The target is a DUF2591 domain-containing protein from Xenorhabdus, and the sequence used may be just one domain of it. The binder is a 125-residue nanobody, numbered sequentially rather than by an antibody scheme. All structures and changes in binding described here are computed, not measured.

Target sequence: MKIKTSELTGRALDWAVCLAIGGTANADNTVIIPPNGVYCLLSNGAGDFTPTTNWSQSGELIERYKVKFEHSVHIWFASCKRGMLALGRTPQIAICRAVVTAQLGDEVDIPDELVEGV

Starting nanobody: QVQLQESGGGLVQAGGSLRLSCAASGRTSSIAVMGWFRKAPGKEREFVAAIIWSRGSTYYADSVKGRFAFSRDNAKNTVYLQMNSLKPEDTAVYYCVAYAPRSDDPYYDAFTAYWGQGTQVTVSS

In silico complex, binder last:
């Protein structure tokens, strides 16, 4: 299912990040694995790839993609490419959206099971 | 720097609709984000919606997603918040906000928030 990057949250956003960093999904889109092979994320939401809530994993994104981020009155801002700003209610969410926007653009194909409000 | 003028608030029955407007003036070319926050009595100011000016990407609070729609008119430096299916809990003063850097190097400067005066929205049951 194609979802706007700005609307991605939770495990759907984690899946999009895995795609953006060069992760590999199986043929059924039931599992995705980041390039280092250390983590996984399942289409049912299970798995230890959690950059939207885990600072160690989001910290690797900051360094790799040279992410600028800041807080300004109730909103976190992030960008890793001039003109491609993203927002989030947490710094990890903003950082993840910024990376996905820069690498994949404004829409991402997400397993239907991860899309909120099905 | 940036001045904001809201309009469109008022009294409406539950289930009704209102359209808020916010016109920006001053140094509007530096605006990166425009948004709406709301403040109800006894509650903290809460995020409602925002738009990235350059790309038109929109963000919504969970409590309003699917009911509110944010749009813009680039030629007039104006944003709109279409509020549908209004509920009594949407009653608040709605503030327009613009986020813009203060320096001539906007990539490296912190964003400053510029606020409007607010417009009252009252939803009766």
């Amino acid at each position: 299912m194609k979802i706007k990057t700005s609307e991605l949250t939770g495990r759907a956003l984690d899946w999009a990040v895995c795609l953006a960093i060069g992760g590999t999904a199986n043929a059924d889109n039931t599992v995705i694995i980041p390039p280092n092979g250390v983590y996984c994320l399942l289409s049912n939401g299970a798995g230890d790839f959690t950059p939207t809530t885990n600072w160690s994993q989001s910290g690797e994104l900051i360094e790799r993609y040279k992410v600028k981020f800041e807080h300004s009155v109730h909103i976190w801002f992030a960008s890793c490419k001039r003109g491609m700003l993203a927002l989030g209610r947490t710094p990890q969410i903003a950082i993840c959206r910024a990376v996905v926007t820069a690498q994949l653009g404004d829409e991402v194909d997400i397993p239907d099971e991860l899309v909120e409000g099905v | 720097q940036v001045q904001l003028q809201e309009s469109g608030g008022g009294l409406v029955q539950a289930g009704g609709s209102l359209r808020l407007s916010c016109a920006a003036s001053g140094r509007t070319s530096s605006i990166a984000v425009m948004g709406w926050f709301r403040k109800a009595p006894g509650k903290e100011r809460e995020f409602v919606a925002a738009i990235i000016w350059s790309r038109g990407s929109t963000y919504y609070a969970d409590s309003v997603k699917g009911r509110f729609a944010f749009s813009r008119d680039n030629a007039k430096n104006t944003v709109y918040l279409q509020m549908n299916s209004l509920k009594p809990e949407d009653t608040a003063v709605y503030y327009c906000v613009a986020y813009a850097p203060r320096s001539d190097d906007p990539y490296y400067d912190a964003f400053t928030a510029y606020w409007g005066q607010g417009t009252q929205v009252t939803v009766s049951s």

The site centres on the target's strand residues Lys68, Glu70, Ser72, Ile75, Phe77 and Leu87, with neighbouring loops and the helical Ser6 and Arg97. The nanobody's CDR3 lies along the stretch from Lys68 to Phe77, CDR2 covers Leu87 and its surroundings, and framework aromatics meet Val73, His74 and Ile75. Each variant is built on and compared with the reference, the best design up to that point.

## Variant 1: Y107S

Tyr107 in the binder's CDR3 rests against target Arg82, and its backbone hydrogen-bonds to Lys68. The predicted call is that Y107S reduces binding. The variant has no reliable pose. Serine could keep a backbone bond, so the missing ring may matter, either against Arg82 or within the loop.

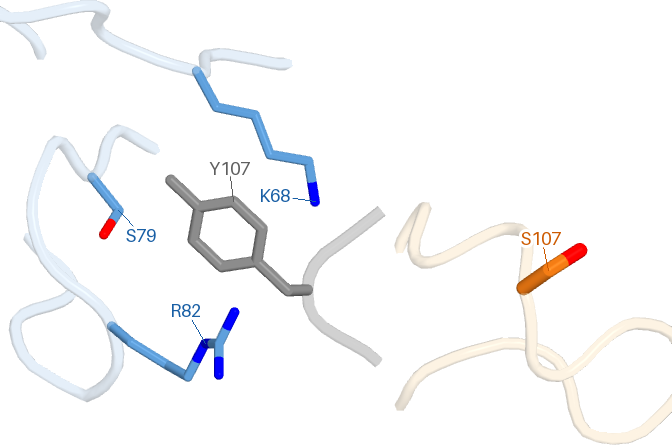
Y107S overlaid on the reference pose near Lys68 and Arg82, with the old side chain gray, the new one orange and target residues blue. The close-ups each come from a single predicted structure, whose polar contacts are dashed; the description keeps to bonds found in a majority of the models.

## Variant 2: Y59G

Tyr59 in CDR2 contacts target Ser6, Leu87 and Arg97 and hydrogen-bonds to the Leu87 backbone. Y59G is predicted to be strongly affinity-reducing. No clear binding mode emerges, probably because glycine leaves nothing to reach this patch and loosens the backbone.

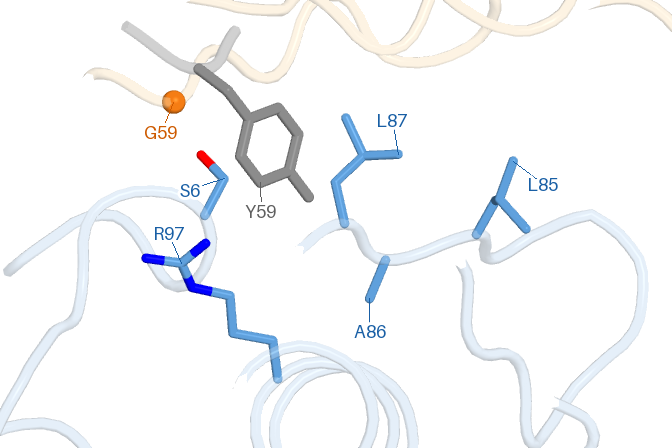
Y59G beside target Ser6, Leu87 and Arg97.

## Variant 3: Y99E and A110G

In CDR3, Tyr99 lies against target Ser72 and Phe77 and hydrogen-bonds to the Val73 backbone, while Ala110 grazes Glu70. Incorporating Y99E and A110G is expected to reduce affinity. The complex is not modelled convincingly. A carboxylate seems a poor partner for Phe77, though the glycine may also contribute.

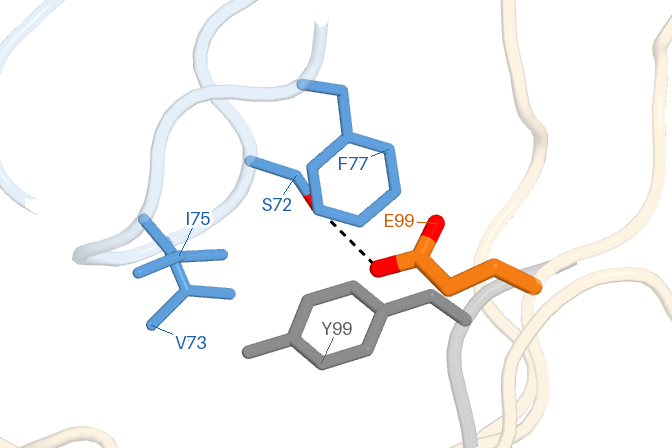
Y99E among target Ser72, Val73, Ile75 and Phe77.

## Variant 4: T112Y

Thr112 in CDR3 has no lasting contact with the target. The prediction is that T112Y enhances binding, and it joins the reference. The new ring only brushes target Ser72, which hardly explains the gain. It may help support the loop.

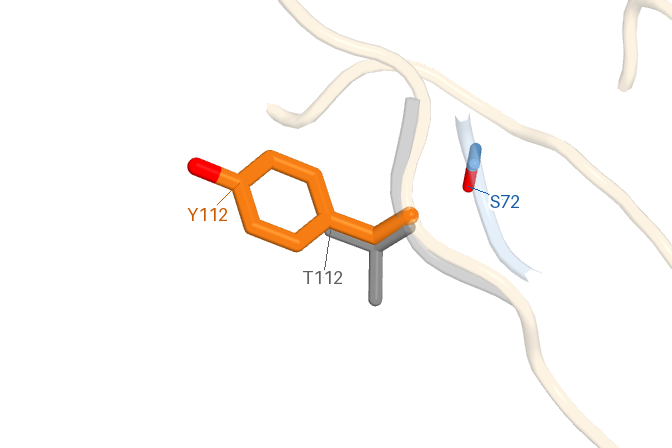
T112Y near target Ser72.

## Variant 5: Y107F

In the updated reference, binder Tyr107 no longer holds a steady target contact. Y107F, which removes just its hydroxyl, comes out as strongly affinity-reducing in the prediction. No dependable pose remains. The contacts offer no explanation, but keeping a ring here is evidently not enough.

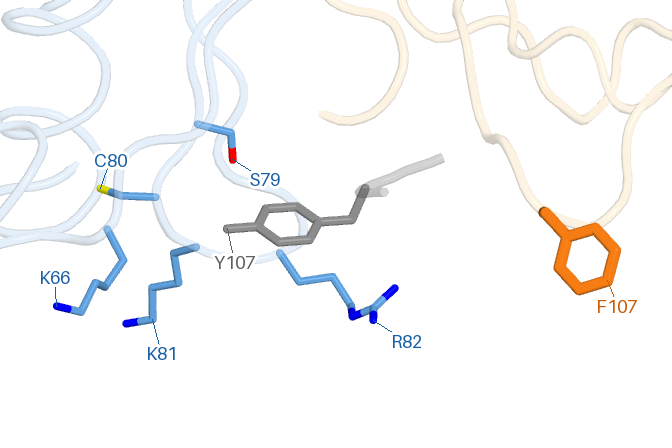
Y107F overlaid on the reference pose near target Lys66, Lys81 and Arg82.

## Variant 6: Y59F

Binder Tyr59 still meets target Ser6, Leu87 and Arg97. Incorporating Y59F is predicted to reduce affinity sharply, and the pose becomes uncertain. The hydroxyl is the likely partner of the Leu87 backbone, so a rigid ring may fit this partly polar patch only when that bond anchors it.

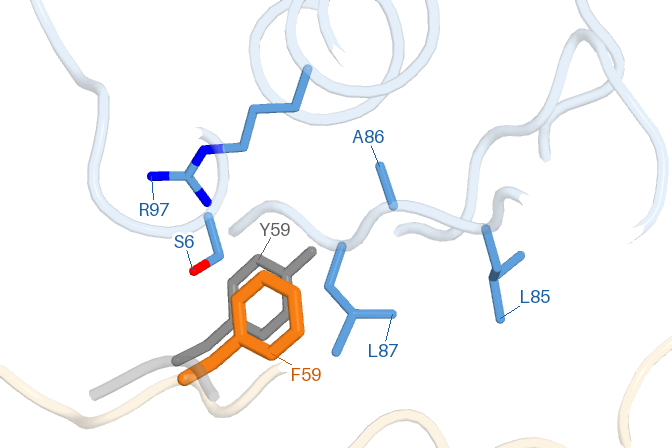
Y59F beside target Ser6, Leu87 and Arg97.

## Variant 7: Y59H and Y99K

These mutations replace the binder tyrosines that hydrogen-bond to the backbones of target Leu87 and Val73. Tyr99 now also touches Ile75. The predicted call is a large loss of binding, with no trustworthy pose. Histidine may fall short of tyrosine's reach, and lysine brings charge to a largely nonpolar surface. Either could be responsible.

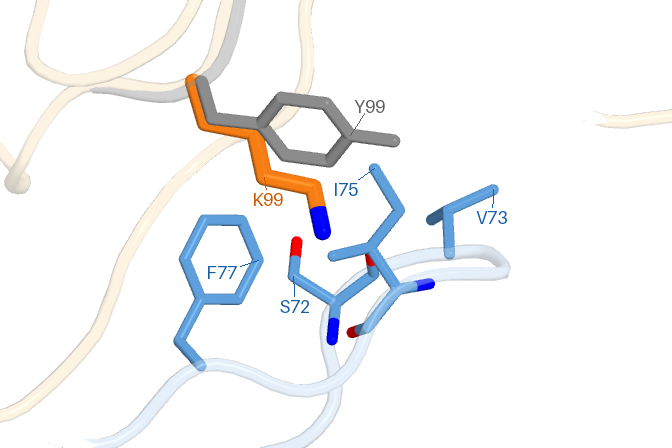
Y99K overlaid on the reference pose among target Ser72, Val73, Ile75 and Phe77.

## Variant 8: Y99N, Y108R and F111L

Three CDR3 aromatics change. Tyr99 covers target Ile75 and Phe77, and Tyr108 has no steady partner. Phe111 lies on Glu70, Phe77 and Leu85, with its backbone bonded to Glu70 and Ser72. The set is predicted to be strongly affinity-reducing and yields no settled complex. Shortening both side chains over Phe77 is a plausible cause, though no mutation is isolated.

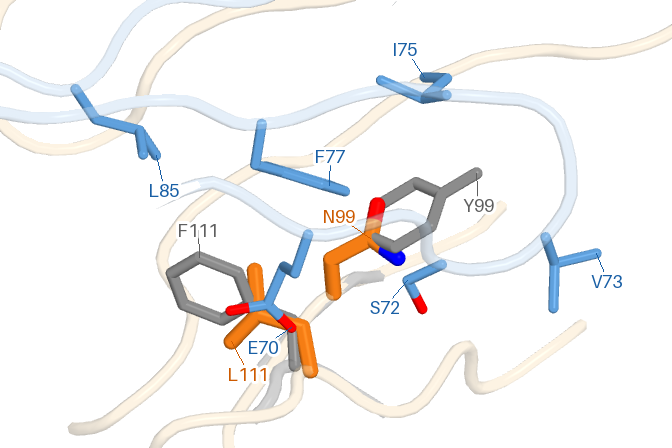
F111L and Y99N around target Glu70, Ser72, Ile75, Phe77 and Leu85.

## Variant 9: Y112V and A113G

Binder Tyr112 skims target Ser72, and Ala113 sits against Val73. Incorporating Y112V and A113G is expected to cut affinity substantially. The nanobody cannot be placed with confidence. Losing the ring and the methyl group may leave this end of CDR3 less supported and more flexible.

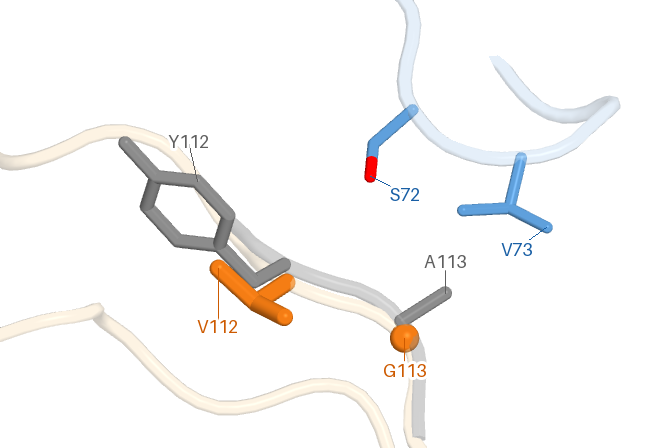
A113G and Y112V near target Ser72 and Val73.

## Variant 10: Y59D, Y107D and Y108F

Of these binder tyrosines, only Tyr59 holds the target steadily, at Ser6, Leu87 and Arg97. The combination is predicted to enhance binding and becomes the reference. Asp59 forms a salt bridge with Arg97, and framework Phe47 gains contact with target Arg89. Asp107 and Phe108 remain unengaged. Charge pairing may compensate for the tyrosine's lost contacts, though the gain belongs to the set.

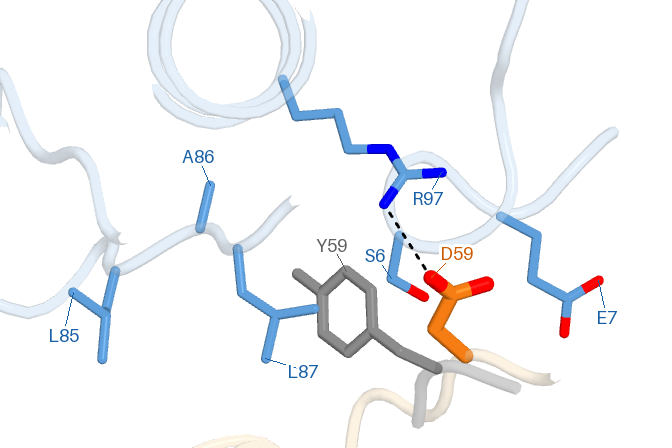
Y59D beside target Ser6, Leu87 and Arg97.

## Variant 11: A50V, I52M and D59E

In CDR2, Ala50 grazes target Leu87, Ile52 rests on it, and Asp59 pairs with Arg97. Enlarging all three is predicted to be strongly affinity-reducing. Val50 brushes Ile75 and Leu87, Met52 reaches Leu85 as well as Leu87, and Glu59 pairs with both Arg89 and Arg97. However, binder Arg55 loses its packing on Met84, and Thr58 its backbone bond to Ser6. The added bulk may push CDR2 out of position.

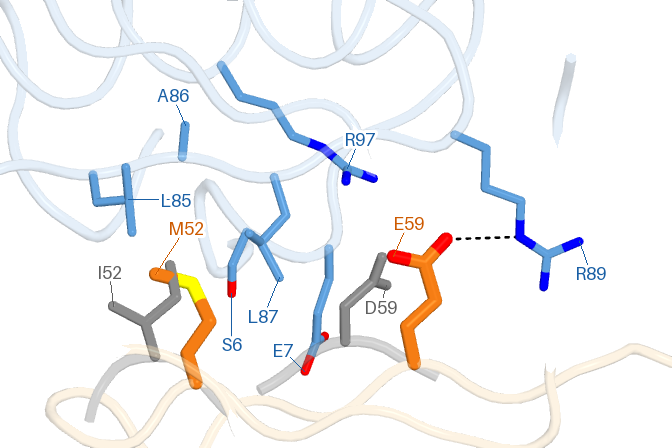
I52M and D59E near target Leu85, Leu87, Arg89 and Arg97.

## Variant 12: R55K, Y99M and Y112F

Arg55 in CDR2 lies on target Met84, pairs with Asp106 and hydrogen-bonds to the Gly83 and Leu85 backbones. Tyr99 bonds to Val73 and covers Phe77, while Tyr112 skims Ser72. Incorporating these mutations should, by prediction, reduce affinity greatly. No credible pose results. Each removes hydrogen-bonding capacity, which may be their shared cost: lysine keeps arginine's charge but not its branched array of donors.

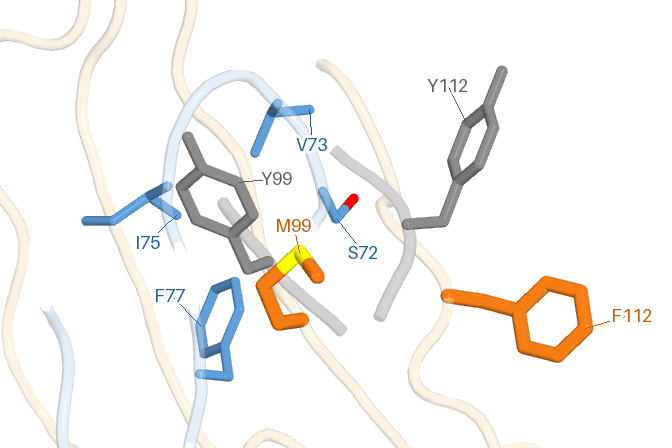
Y99M and Y112F near target Ser72, Val73, Ile75 and Phe77.

## Variant 13: T58V and F111K

Binder Thr58 bonds through its backbone to target Ser6. Phe111 does likewise to Glu70 and Ser72, with its ring against Glu70, Phe77 and Leu85. The predicted call is enhanced binding, and both mutations are carried forward. The backbone bonds survive, and Asp59 gains packing on Leu87. Lys111 still lies along Phe77 and Leu85 and adds a salt bridge to Glu70. Its hydrocarbon stem and charged tip seem suited to this mixed surface, although T58V may share the credit.

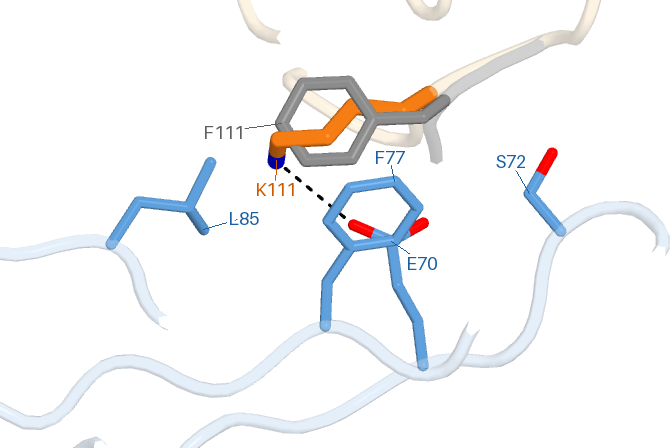
F111K among target Glu70, Ser72, Phe77 and Leu85.

## Variant 14: D59S

Binder Asp59 touches target Leu87 and pairs with Arg97. D59S is predicted to be strongly affinity-reducing and leaves the pose unresolved. Serine probably offers neither the charge to hold Arg97 nor enough nonpolar surface to compensate.

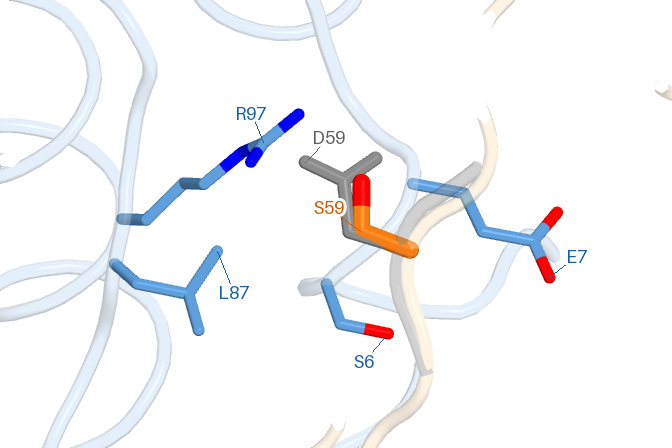
D59S overlaid on the reference pose near target Leu87 and Arg97.

## Variant 15: I52V, R55M and K111Q

Binder Ile52 rests on target Leu87, Arg55 ties into the Gly83 to Leu85 loop and Asp106, and Lys111 pairs with Glu70. Incorporating these mutations is expected to lower affinity steeply. Val52 contacts Leu85 and Leu87. Met55 touches Met84 and Thr101 but lacks arginine's polar bonds, while Gln111 keeps the backbone bonds and loses the salt bridge and Leu85. Binder Asp109 also loses its pairing with Lys68, and Asp59 its packing on Leu87. Removing the positive charges is the likeliest cause.

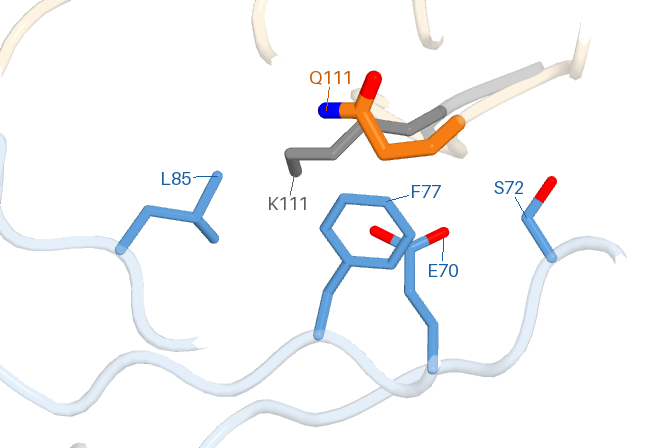
K111Q among target Glu70, Ser72, Phe77 and Leu85.

## Variant 16: I52V, D59M and F108D

Binder Ile52 and Asp59 both touch target Leu87, Asp59 also pairs with Arg97, and Phe108 has no steady contact. The prediction is enhanced binding, so this variant becomes the reference. Val52 stays on Leu87, Asp108 remains unengaged, and framework Phe37 loses contact with Ile75. Met59 gives up the salt bridge and lies along Leu87, Gly88 and Arg89. This broader packing may outweigh the lost charge pair, though its contribution is not isolated.

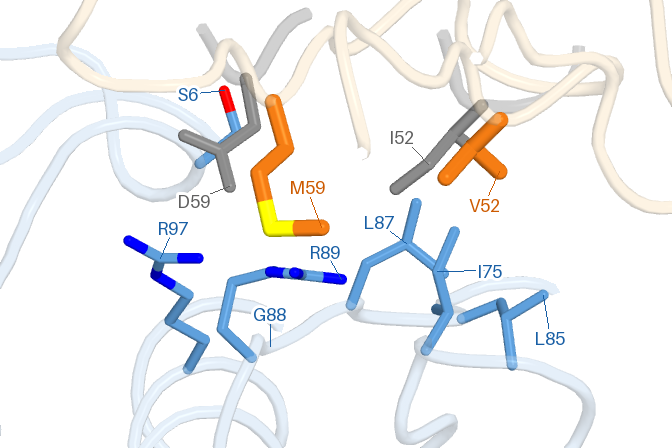
D59M and I52V near target Leu87, Gly88, Arg89 and Arg97.

## What the predictions favor

The best design overall is variant 16, which carries I52V, T58V, Y59M, Y107D, Y108D, F111K and T112Y. Its modelled interface is confident, and it is predicted to bind far better than the starting nanobody.

Final nanobody: QVQLQESGGGLVQAGGSLRLSCAASGRTSSIAVMGWFRKAPGKEREFVAAIVWSRGSVMYADSVKGRFAFSRDNAKNTVYLQMNSLKPEDTAVYYCVAYAPRSDDPDDDAKYAYWGQGTQVTVSS

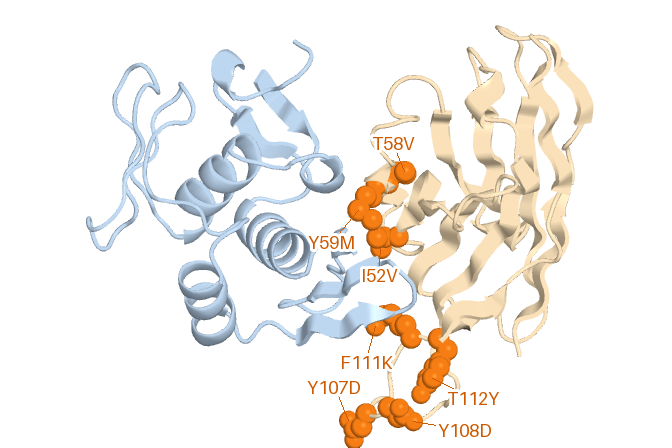
The final complex, with the target pale blue, the binder pale orange and side chains that differ from the start as orange spheres.

The predictions favor nonpolar cover over target Val73, Ile75, Phe77 and Leu87, supplied by binder Val33, Phe47, Val52, Tyr99, Ala113 and Trp115. Around it, binder Arg55 pairs with target Asp106, Asp109 with Lys68, and Lys111 with Glu70. Backbone bonds from binder positions 58 and 111 persist through side-chain changes.

Binder position 59 appears to need a specific grip near target Leu87, whether tyrosine's hydrogen bond, aspartate's salt bridge or methionine's flexible packing. Glycine, serine and phenylalanine each fare much worse there. Tyrosine is favored at 112, and aspartate is tolerated at 107 and 108, for reasons the contacts leave unclear.

Every variant replacing Tyr99 or Arg55 is predicted to bind worse, although each also carries other mutations. The predictions therefore favor keeping both, preserving the charge pairs at the edges, and avoiding glycine at contact positions or combined enlargements in CDR2.